Target, an NTF2 domain-containing protein from rosids: MAASIPEAPIPPPDVVGNAFVHQYYLILHQSPELVHRFYQDDSKLGRPEEGGIMSTTTTMHAINEKILSLGYGEFRAEITTVDSQESYDGGVLVLVTGYLTGNDNVRQKFTQSFFLAPQDKGYFVLNDVFRYVDDAKLQNGNLMLSIVLKVQPLLTRVRDG

Starting nanobody (both chains numbered sequentially, without an antibody numbering scheme): QVQLVESGGGSVQPGESLRLSCQASGRISSLFVMAWYRQAPGKQRELVARIFHDGTTNYGDSAWGRFTISRDNTRNTVYLQMTSLNVEDTAVYYCNGLRTSRGARFGFELYWGRGTQVTVSS

Structure prediction before any mutation:
Amino acid sequence: MAASIPEAPIPPPDVVGNAFVHQYYLILHQSPELVHRFYQDDSKLGRPEEGGIMSTTTTMHAINEKILSLGYGEFRAEITTVDSQESYDGGVLVLVTGYLTGNDNVRQKFTQSFFLAPQDKGYFVLNDVFRYVDDAKLQNGNLMLSIVLKVQPLLTRVRDG
Amino acid sequence: QVQLVESGGGSVQPGESLRLSCQASGRISSLFVMAWYRQAPGKQRELVARIFHDGTTNYGDSAWGRFTISRDNTRNTVYLQMTSLNVEDTAVYYCNGLRTSRGARFGFELYWGRGTQVTVSS
């Protein structure tokens, strides 16, 4: 008989994602000068720049400079969804949607993806990709989605019923 | 560190109820999440229910509609109220707690109890 002792369970991906998101955005707001410590030198931090181009920043030092330049201490996060999946080599993929709200109470919708790579008794952020979700396209054109849709029609009209 | 001690297990007949308790010890009275898992012989440990520090709960498929997790922060205790028990609920039930590190290094400390046996048989 093989005497297999079960390994001590690690936290499931959805617990990891929820706990990480809670801590990350709290620190981002309260102590942005510390946020780079969630990363390592081989981490990649993606942020949109003017013109919509995604910049990629690497090294903890440069990530710190980038985060500070973005002024996150002036914002608080309202998290709408957190989705998590177990991924390659024990990592956890985390998708966040929510809003960043400045001191003027203007809410800006965002999505952000993290890949959390395992480290001793924890995780660090290996990849981080952030985008604001801009609703201007929806204001301008109900037609933006009609190209998507012939399988999924845009619903200005509910139906034939 | 935090020690977790389960109680309330035992033998019951199908249709009966049990309430499990898990008391946490240690310096901090709040954990980010506490949970009940169970393991039947020959099976993998599976989530039964969990409760986050903000009171949000999740339930595993096996617990749906029959079990309720609750938390008493003043006593550092988590409860699992189990109703309508059937023979498939026979397992060792484990209390689990997770504490996150403070600050900007994301780490976990996991705590497990030794388990309490629940047996449902006619």
């Amino acid at each position: 008989m093989a005497a297999s002792i079960p390994e001590a369970p690690i936290p499931p991906p959805d617990v990891v994602g929820n706990a990480f998101v809670h801590q990350y955005y709290l620190i981002l707001h309260q102590s942005p000068e510390l946020v780079h410590r969630f990363y390592q030198d081989d981490s990649k931090l993606g942020r949109p720049e003017e013109g919509g181009i995604m910049s990629t920043t690497t090294t903890m030092h440069a990530i710190n400079e980038k985060i500070l330049s973005l002024g996150y201490g002036e914002f608080r996060a309202e998290i709408t969804t957190v989705d998590s999946q177990e991924s390659y080599d024990g990592g956890v993929l985390v998708l966040v949607t929510g809003y960043l709200t400045g001191n003027d109470n203007v809410r800006q919708k965002f999505t952000q993806s993290f890949f959390l790579a395992p480290q001793d008794k924890g995780y660090f952020v290996l990849n981080d990709v952030f985008r604001y979700v801009d609703d201007a396209k929806l204001q301008n054109g109900n037609l933006m989605l009609s190209i998507v849709l012939k399988v999924q029609p845009l619903l200005t009209r509910v139906r034939d019923g | 560190q935090v020690q977790l001690v389960e109680s309330g297990g035992g033998s019951v007949q199908p249709g009966e109820s049990l309430r499990l308790s898990c008391q946490a010890s240690g310096r901090i009275s709040s954990l980010f999440v506490m949970a009940w898992y169970r393991q039947a012989p020959g099976k993998q440990r599976e989530l039964v229910a969990r409760i986050f520090h903000d009171g949000t709960t999740n339930y595993g498929d096996s617990a749906w509609g029959r079990f309720t997790i609750s938390r008493d922060n003043t006593r550092n205790t988590v409860y699992l109220q189990m109703t309508s028990l059937n023979v498939e609920d026979t397992a060792v039930y484990y209390c689990n707690g997770l504490r996150t590190s403070r600050g900007a290094r994301f780490g976990f400390e996991l705590y497990w109890g030794r388990g309490t046996q629940v047996t449902v048989s006619s």

All structures and binding outcomes below were predicted computationally, and none was measured experimentally.

## Candidate 1

The T100V, A104P, R105G variant was predicted to bind less avidly than the baseline, the starting nanobody, and was discarded. In CDR3, V100 gained packing against target Q23, but P104 lost contact with target L34 and F38, including a backbone hydrogen bond to F38. Proline cannot donate such a bond, which may have contributed. The hydrogen bonds from binder R105 to target D120, and from binder S101 and G103 to target Q23, also disappeared.

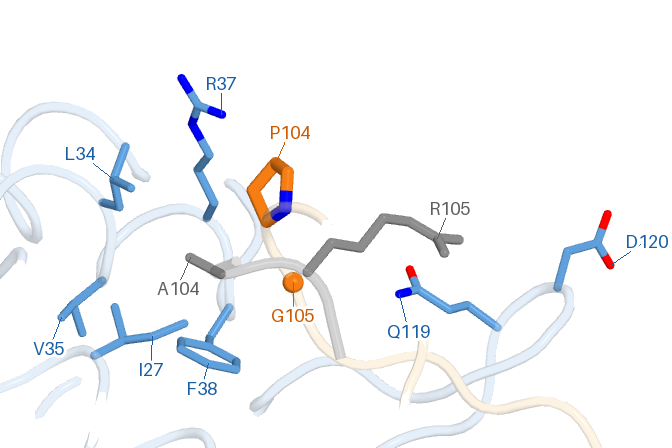
A104P and R105G near target L34, R37, F38 and D120, with old side chains gray, new ones orange and target residues blue. These views use one predicted model apiece and draw its polar contacts as dashes; the text counts only contacts that most of the models share.

## Candidate 2

With V33P, H53F and G107T, predicted binding worsened, and the baseline was kept. Binder H53, in CDR2, had rested against target H22, whereas V33 in CDR1 and G107 in CDR3 had only grazed the target. The variant could not be placed reliably, so no contacts were available to explain the loss.

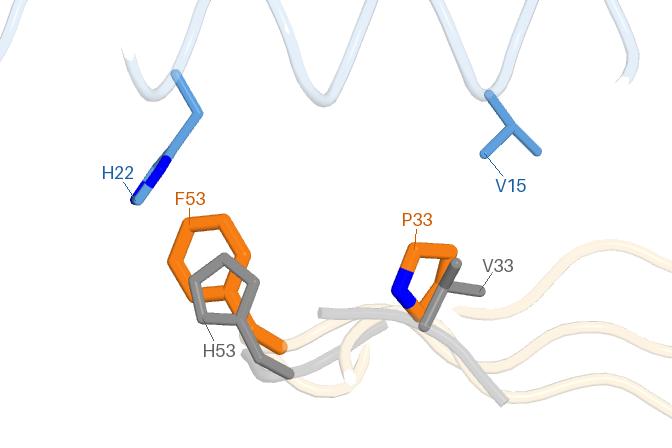
H53F and V33P overlaid on the baseline pose, near target V15 and H22.

## Candidate 3

Together, F32Y, F106D and F108D sharply reduced predicted binding and were rejected. No dependable pose emerged. Binder F32 had covered target N18, A19 and H22, while F106 and F108 had lain against a largely nonpolar surface including target P11, V16, F20, F38 and Y123. Burying two carboxylates there would probably be costly, although no mutation was isolated.

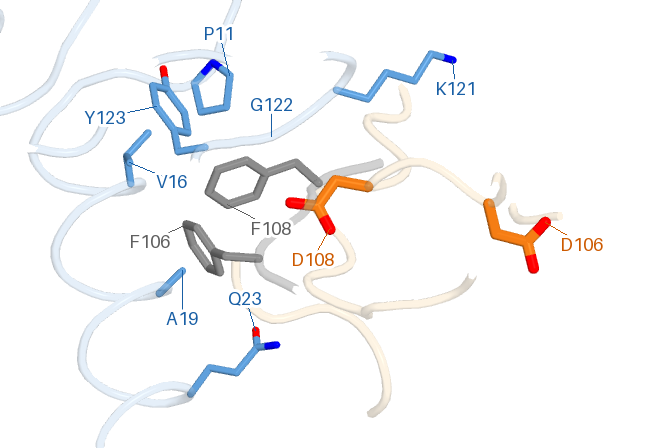
F106D and F108D overlaid on the baseline pose, near target P11, V16, A19 and Y123.

## Candidate 4

The F52Y, L98F, L110E variant was expected to bind more avidly and became the baseline. In CDR2, F52 had only brushed target N18, but Y52 packed against V15 and N18 and hydrogen-bonded to the latter. In CDR3, F98 preserved the contact with target P11, while E110 gave up most of leucine's contact with the target's P9–P11 loop. Binder R50 and F108 gained contacts with target P12 and V15, respectively. Tyrosine's ring and hydroxyl plausibly suited this partly polar site, but the gain belonged to the three mutations jointly.

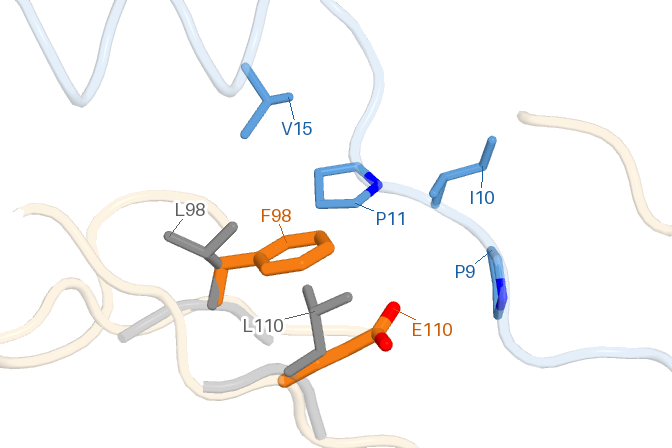
L110E and L98F beside target P9, I10, P11 and V15.

## Candidate 5

With M34T, R102K and G107T, predicted binding improved, and all three were carried into the new baseline. Binder position 34 had no persistent target contact before or after, and position 102 remained at the fringe of target Q23. T107 packed against target loop residues K121 and G122, which glycine had scarcely reached. That packing may have helped, although the two contacts just gained by R50 and F108 lapsed, as did R105's hydrogen bond to the target D120 backbone. G107T had also appeared in candidate 2, suggesting that the loss there involved V33P or H53F.

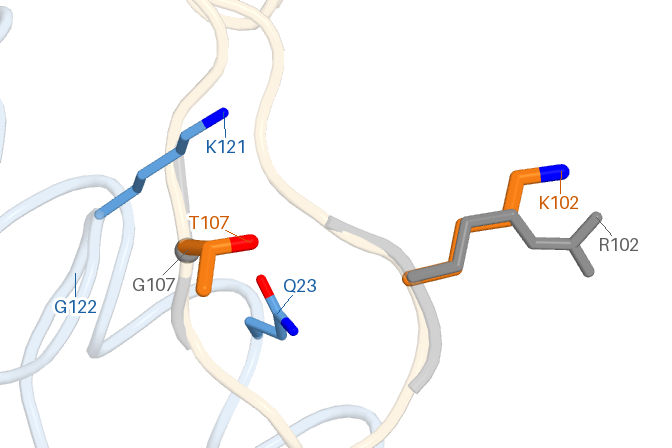
G107T and R102K near target Q23, K121 and G122.

## Candidate 6

F106W alone greatly reduced predicted binding and was not retained. Binder F106 had sat among target A19, F20, F38 and Y123, with a backbone hydrogen bond to the Y123 strand. Tryptophan kept only the F20 and F38 contacts, and the bonds from binder S101 and G103 to target Q23 were lost too. The larger ring probably fitted poorly and displaced the surrounding loop.

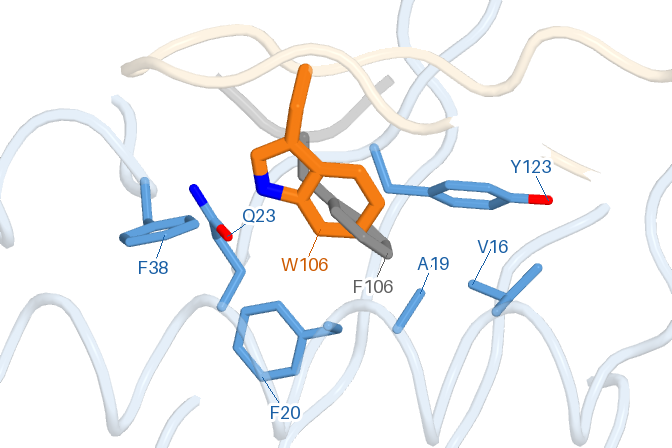
F106W among target A19, F20, F38 and Y123.

## Candidate 7

The Y52L variant was predicted to bind far less avidly than the baseline and was dropped. Leucine still touched target N18 but no longer reached V15, and a new contact between binder R45 and target P6 did not compensate. The shorter, branched side chain apparently could not substitute for a flat ring against this helix.

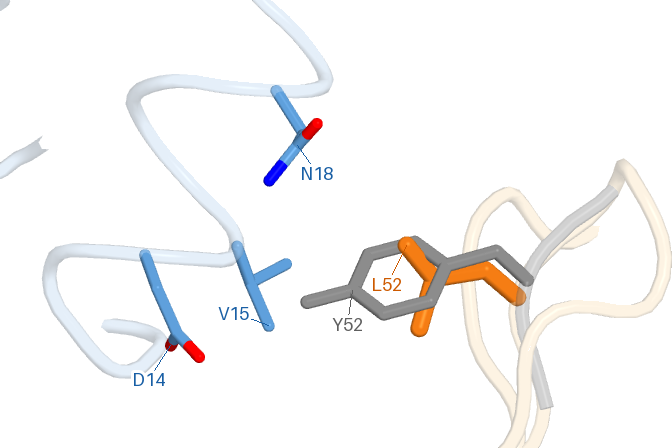
Y52L beside target D14, V15 and N18.

## Candidate 8

For F106R, modelled binding worsened greatly, leaving the baseline unchanged. Arginine packed against target A19, F20 and Q23 and hydrogen-bonded to the A19 backbone, but it lost F38 and Y123, and its own backbone paired with target G122 instead of Y123. Binder A104 also lost its contact with target L34 and its bond to F38. Taken with F106W, this suggested a site matched to phenylalanine in both shape and hydrophobicity.

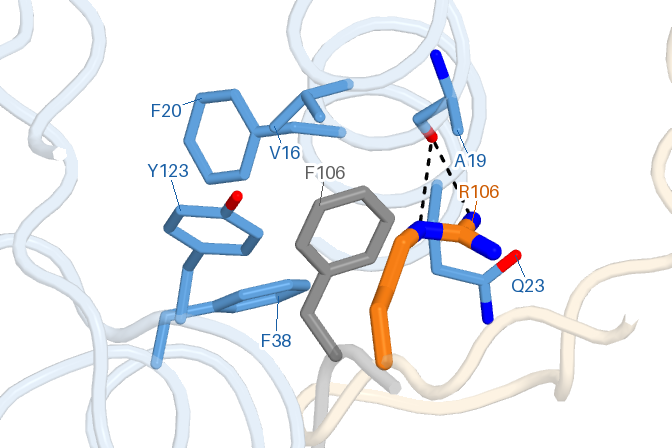
F106R among target A19, F20, Q23, F38 and Y123.

## Candidate 9

In combination, F32L, G103F and T107K strongly reduced predicted binding and were set aside. L32 retained only target A19 of phenylalanine's three partners, F103 lost the backbone bond to target Q23, and K107 made only glancing contact with target D120–G122. The nanobody shifted, gaining contacts with target P6 and P9, while binder R50 lost its salt bridge to target D14 and H53 left target H22. The movement could not be assigned to one mutation.

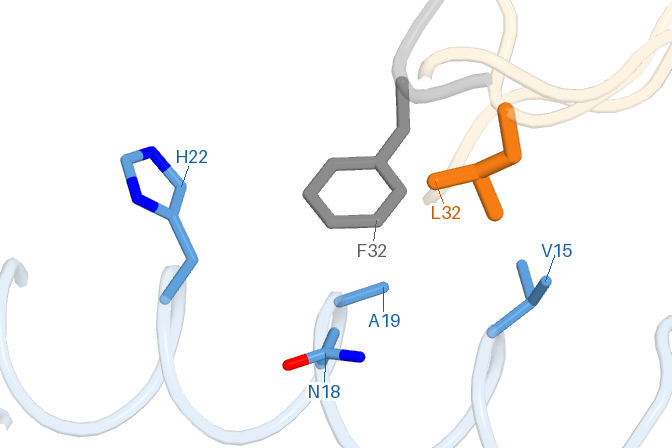
F32L beside target V15, N18, A19 and H22.

## Candidate 10

The Y52R, T107S, F108R variant was expected to bind much less avidly and was rejected. Its position on the target was uncertain. Two binder rings, which had covered target V15 and N18 and target P11, V16, A19 and Y123, were replaced by charged side chains that probably suited these mostly nonpolar surfaces poorly. Serine also lacked the methyl group that T107 had carried beside target K121 and G122.

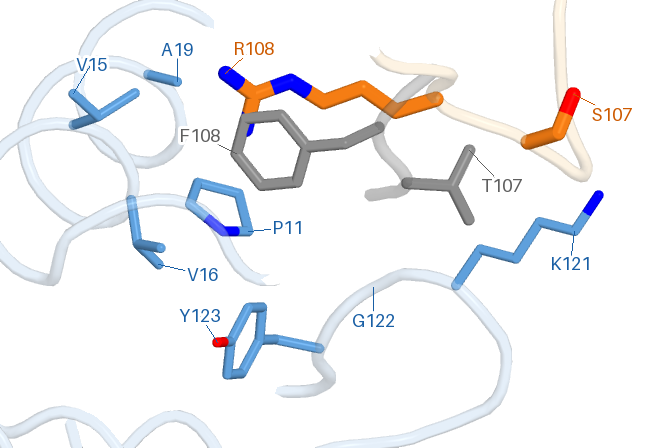
F108R and T107S overlaid on the baseline pose, near target P11, V16, K121, G122 and Y123.

## Candidate 11

With H53K, G103A and A104E, computed binding worsened substantially, and the baseline stood. K53 and A103 made no lasting contacts, where their predecessors had engaged target H22 and Q23. E104 only skimmed target R37, losing alanine's packing against L34 and F38 and its backbone bond to F38. A long, charged side chain may have been unsuitable for that nonpolar site, though it was not tested separately.

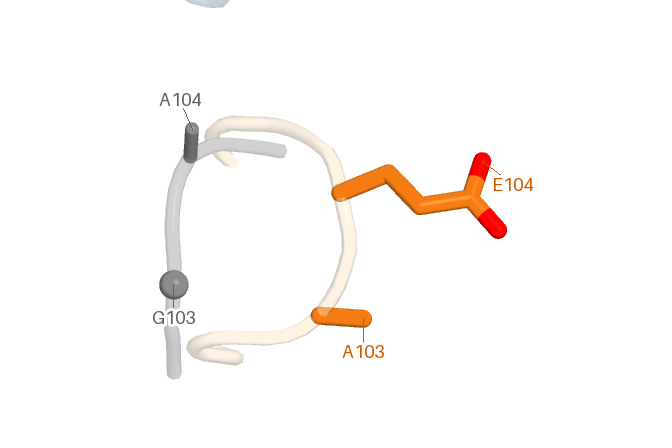
A104E and G103A with the baseline binder overlaid on the new pose, where no target residue was close enough to draw.

## Candidate 12

F32Y, H53D and R105K together greatly reduced predicted binding and were discarded. Y32 kept target A19 but lost N18 and H22, and D53 also lost H22. Binder R105 had formed a salt bridge with target D120 in the baseline, whereas K105 made a backbone hydrogen bond to target Q23 instead. Even the two conservative replacements thus failed to preserve their contacts in this combination.

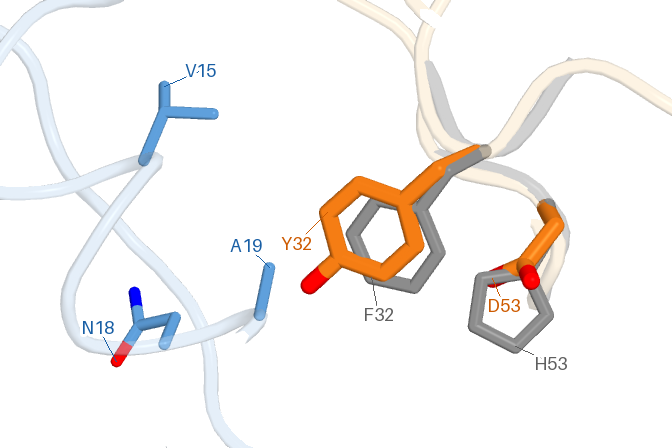
F32Y and H53D with the baseline binder overlaid on the new pose, near target V15, N18 and A19.

## Candidate 13

The V33R, Y52H, F106D variant was predicted to bind far less avidly and was not pursued. No credible complex was obtained. Binder V33 and Y52 had both packed against target V15, and F106 had occupied the site by target F20 and F38. The loss agreed with the other replacements of F106, although two more polar side chains beside V15 could also have contributed.

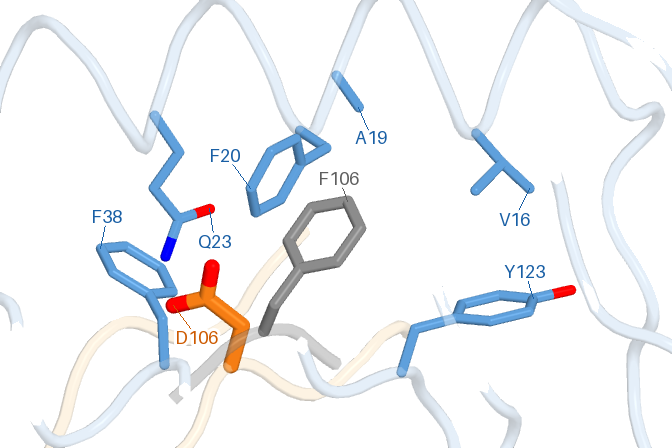
F106D overlaid on the baseline pose, among target A19, F20, F38 and Y123.

## Candidate 14

With F98W, predicted binding held roughly steady, and the baseline kept F98. Tryptophan maintained the contact with target P11 and added I10, while binder A104 lost its backbone bond to target F38. This site beside the proline-rich loop seemed to have room for a larger ring without rewarding it.

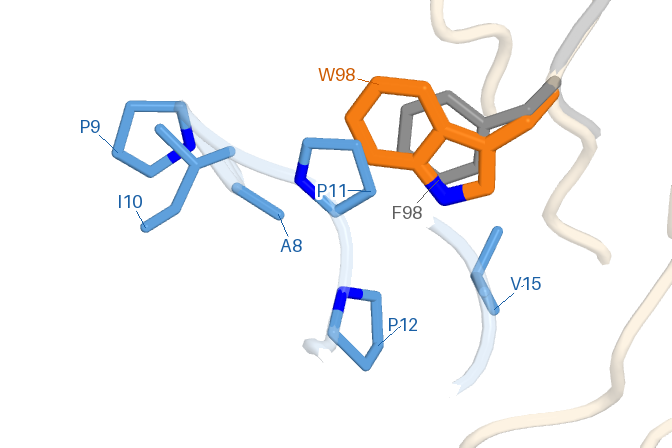
F98W beside target I10, P11, P12 and V15.

## Candidate 15

T100Y reduced predicted binding and was rejected. Threonine had lain just within reach of target A19 and Q23, whereas tyrosine packed against both and against H22, to which it also hydrogen-bonded. However, binder F108 exchanged target V16 and A19 for K121 and G122, and binder Y52 lost target V15. The added contacts probably came at the expense of better nonpolar packing nearby.

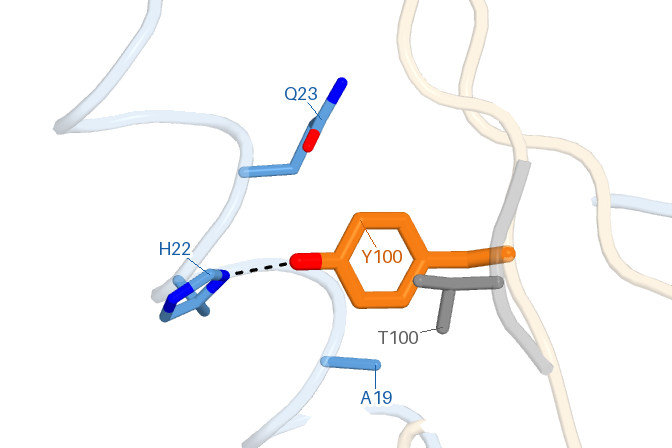
Close-up of T100Y beside target A19, H22 and Q23.

## Candidate 16

The F108M variant was expected to bind more avidly and became the baseline. Methionine kept the target V16 contact and the backbone bond to K121, and added V15 while giving up P11, A19 and Y123. Binder F98 gained target P12 and V15, and S101 made an additional hydrogen bond to target Q23, although T107 lost target G122. A flexible, still hydrophobic side chain may have allowed its neighbours to settle more favorably.

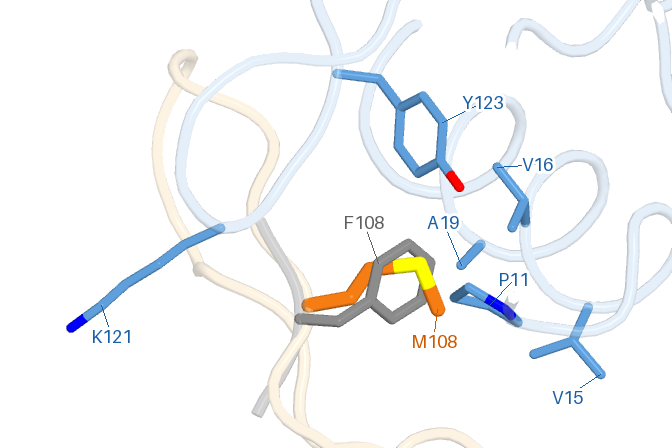
F108M among target P11, V15, V16, A19 and Y123.

## Final design and target preferences

Candidate 16 was the best design overall, carrying M34T, F52Y, L98F, R102K, G107T, F108M and L110E. It had a confidently modelled interface and was predicted to bind far better than the starting nanobody.

Final sequence: QVQLVESGGGSVQPGESLRLSCQASGRISSLFVTAWYRQAPGKQRELVARIYHDGTTNYGDSAWGRFTISRDNTRNTVYLQMTSLNVEDTAVYYCNGFRTSKGARFTMEEYWGRGTQVTVSS

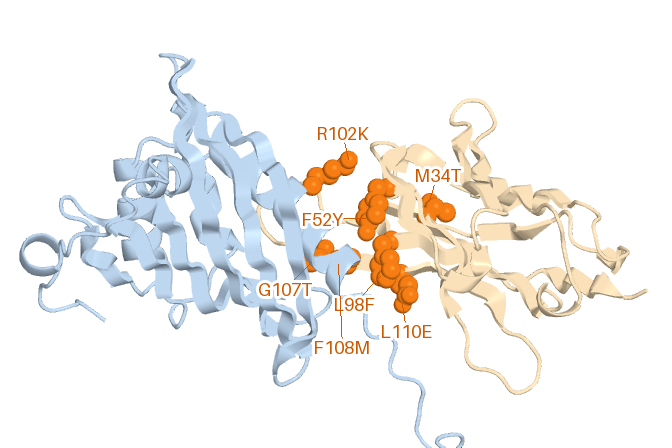
The final complex, with the target pale blue, the binder pale orange and side chains differing from the start shown as orange spheres.

The predictions favored a CDR3 that combined closely fitted nonpolar side chains with backbone hydrogen bonds. Single mutations supported phenylalanine at binder position 106, against target A19, F20, F38 and Y123, and methionine over phenylalanine at 108, against target V15 and V16. Either phenylalanine or tryptophan served at 98, beside target P11. The better designs also kept binder S101 and G103 bonded to target Q23, a small A104 against target L34 and F38, and the backbones of 106 and 108 paired with target Y123 and K121.

Along the target's N18–H22 helical face, the predictions preferred tyrosine to leucine at binder position 52. Support for binder F32 and H53 there, and for T107 beside target K121, came only from combined mutations.

The changes to avoid, by these predictions, were extra bulk or charge at binder position 106, leucine at 52 and tyrosine at 100. Charged residues at 52, 53, 104 and 108, and proline at 33 or 104, appeared only in unfavorable combinations. New contacts at one position were no guarantee of better predicted binding, particularly when they disturbed the packing and hydrogen bonds around it.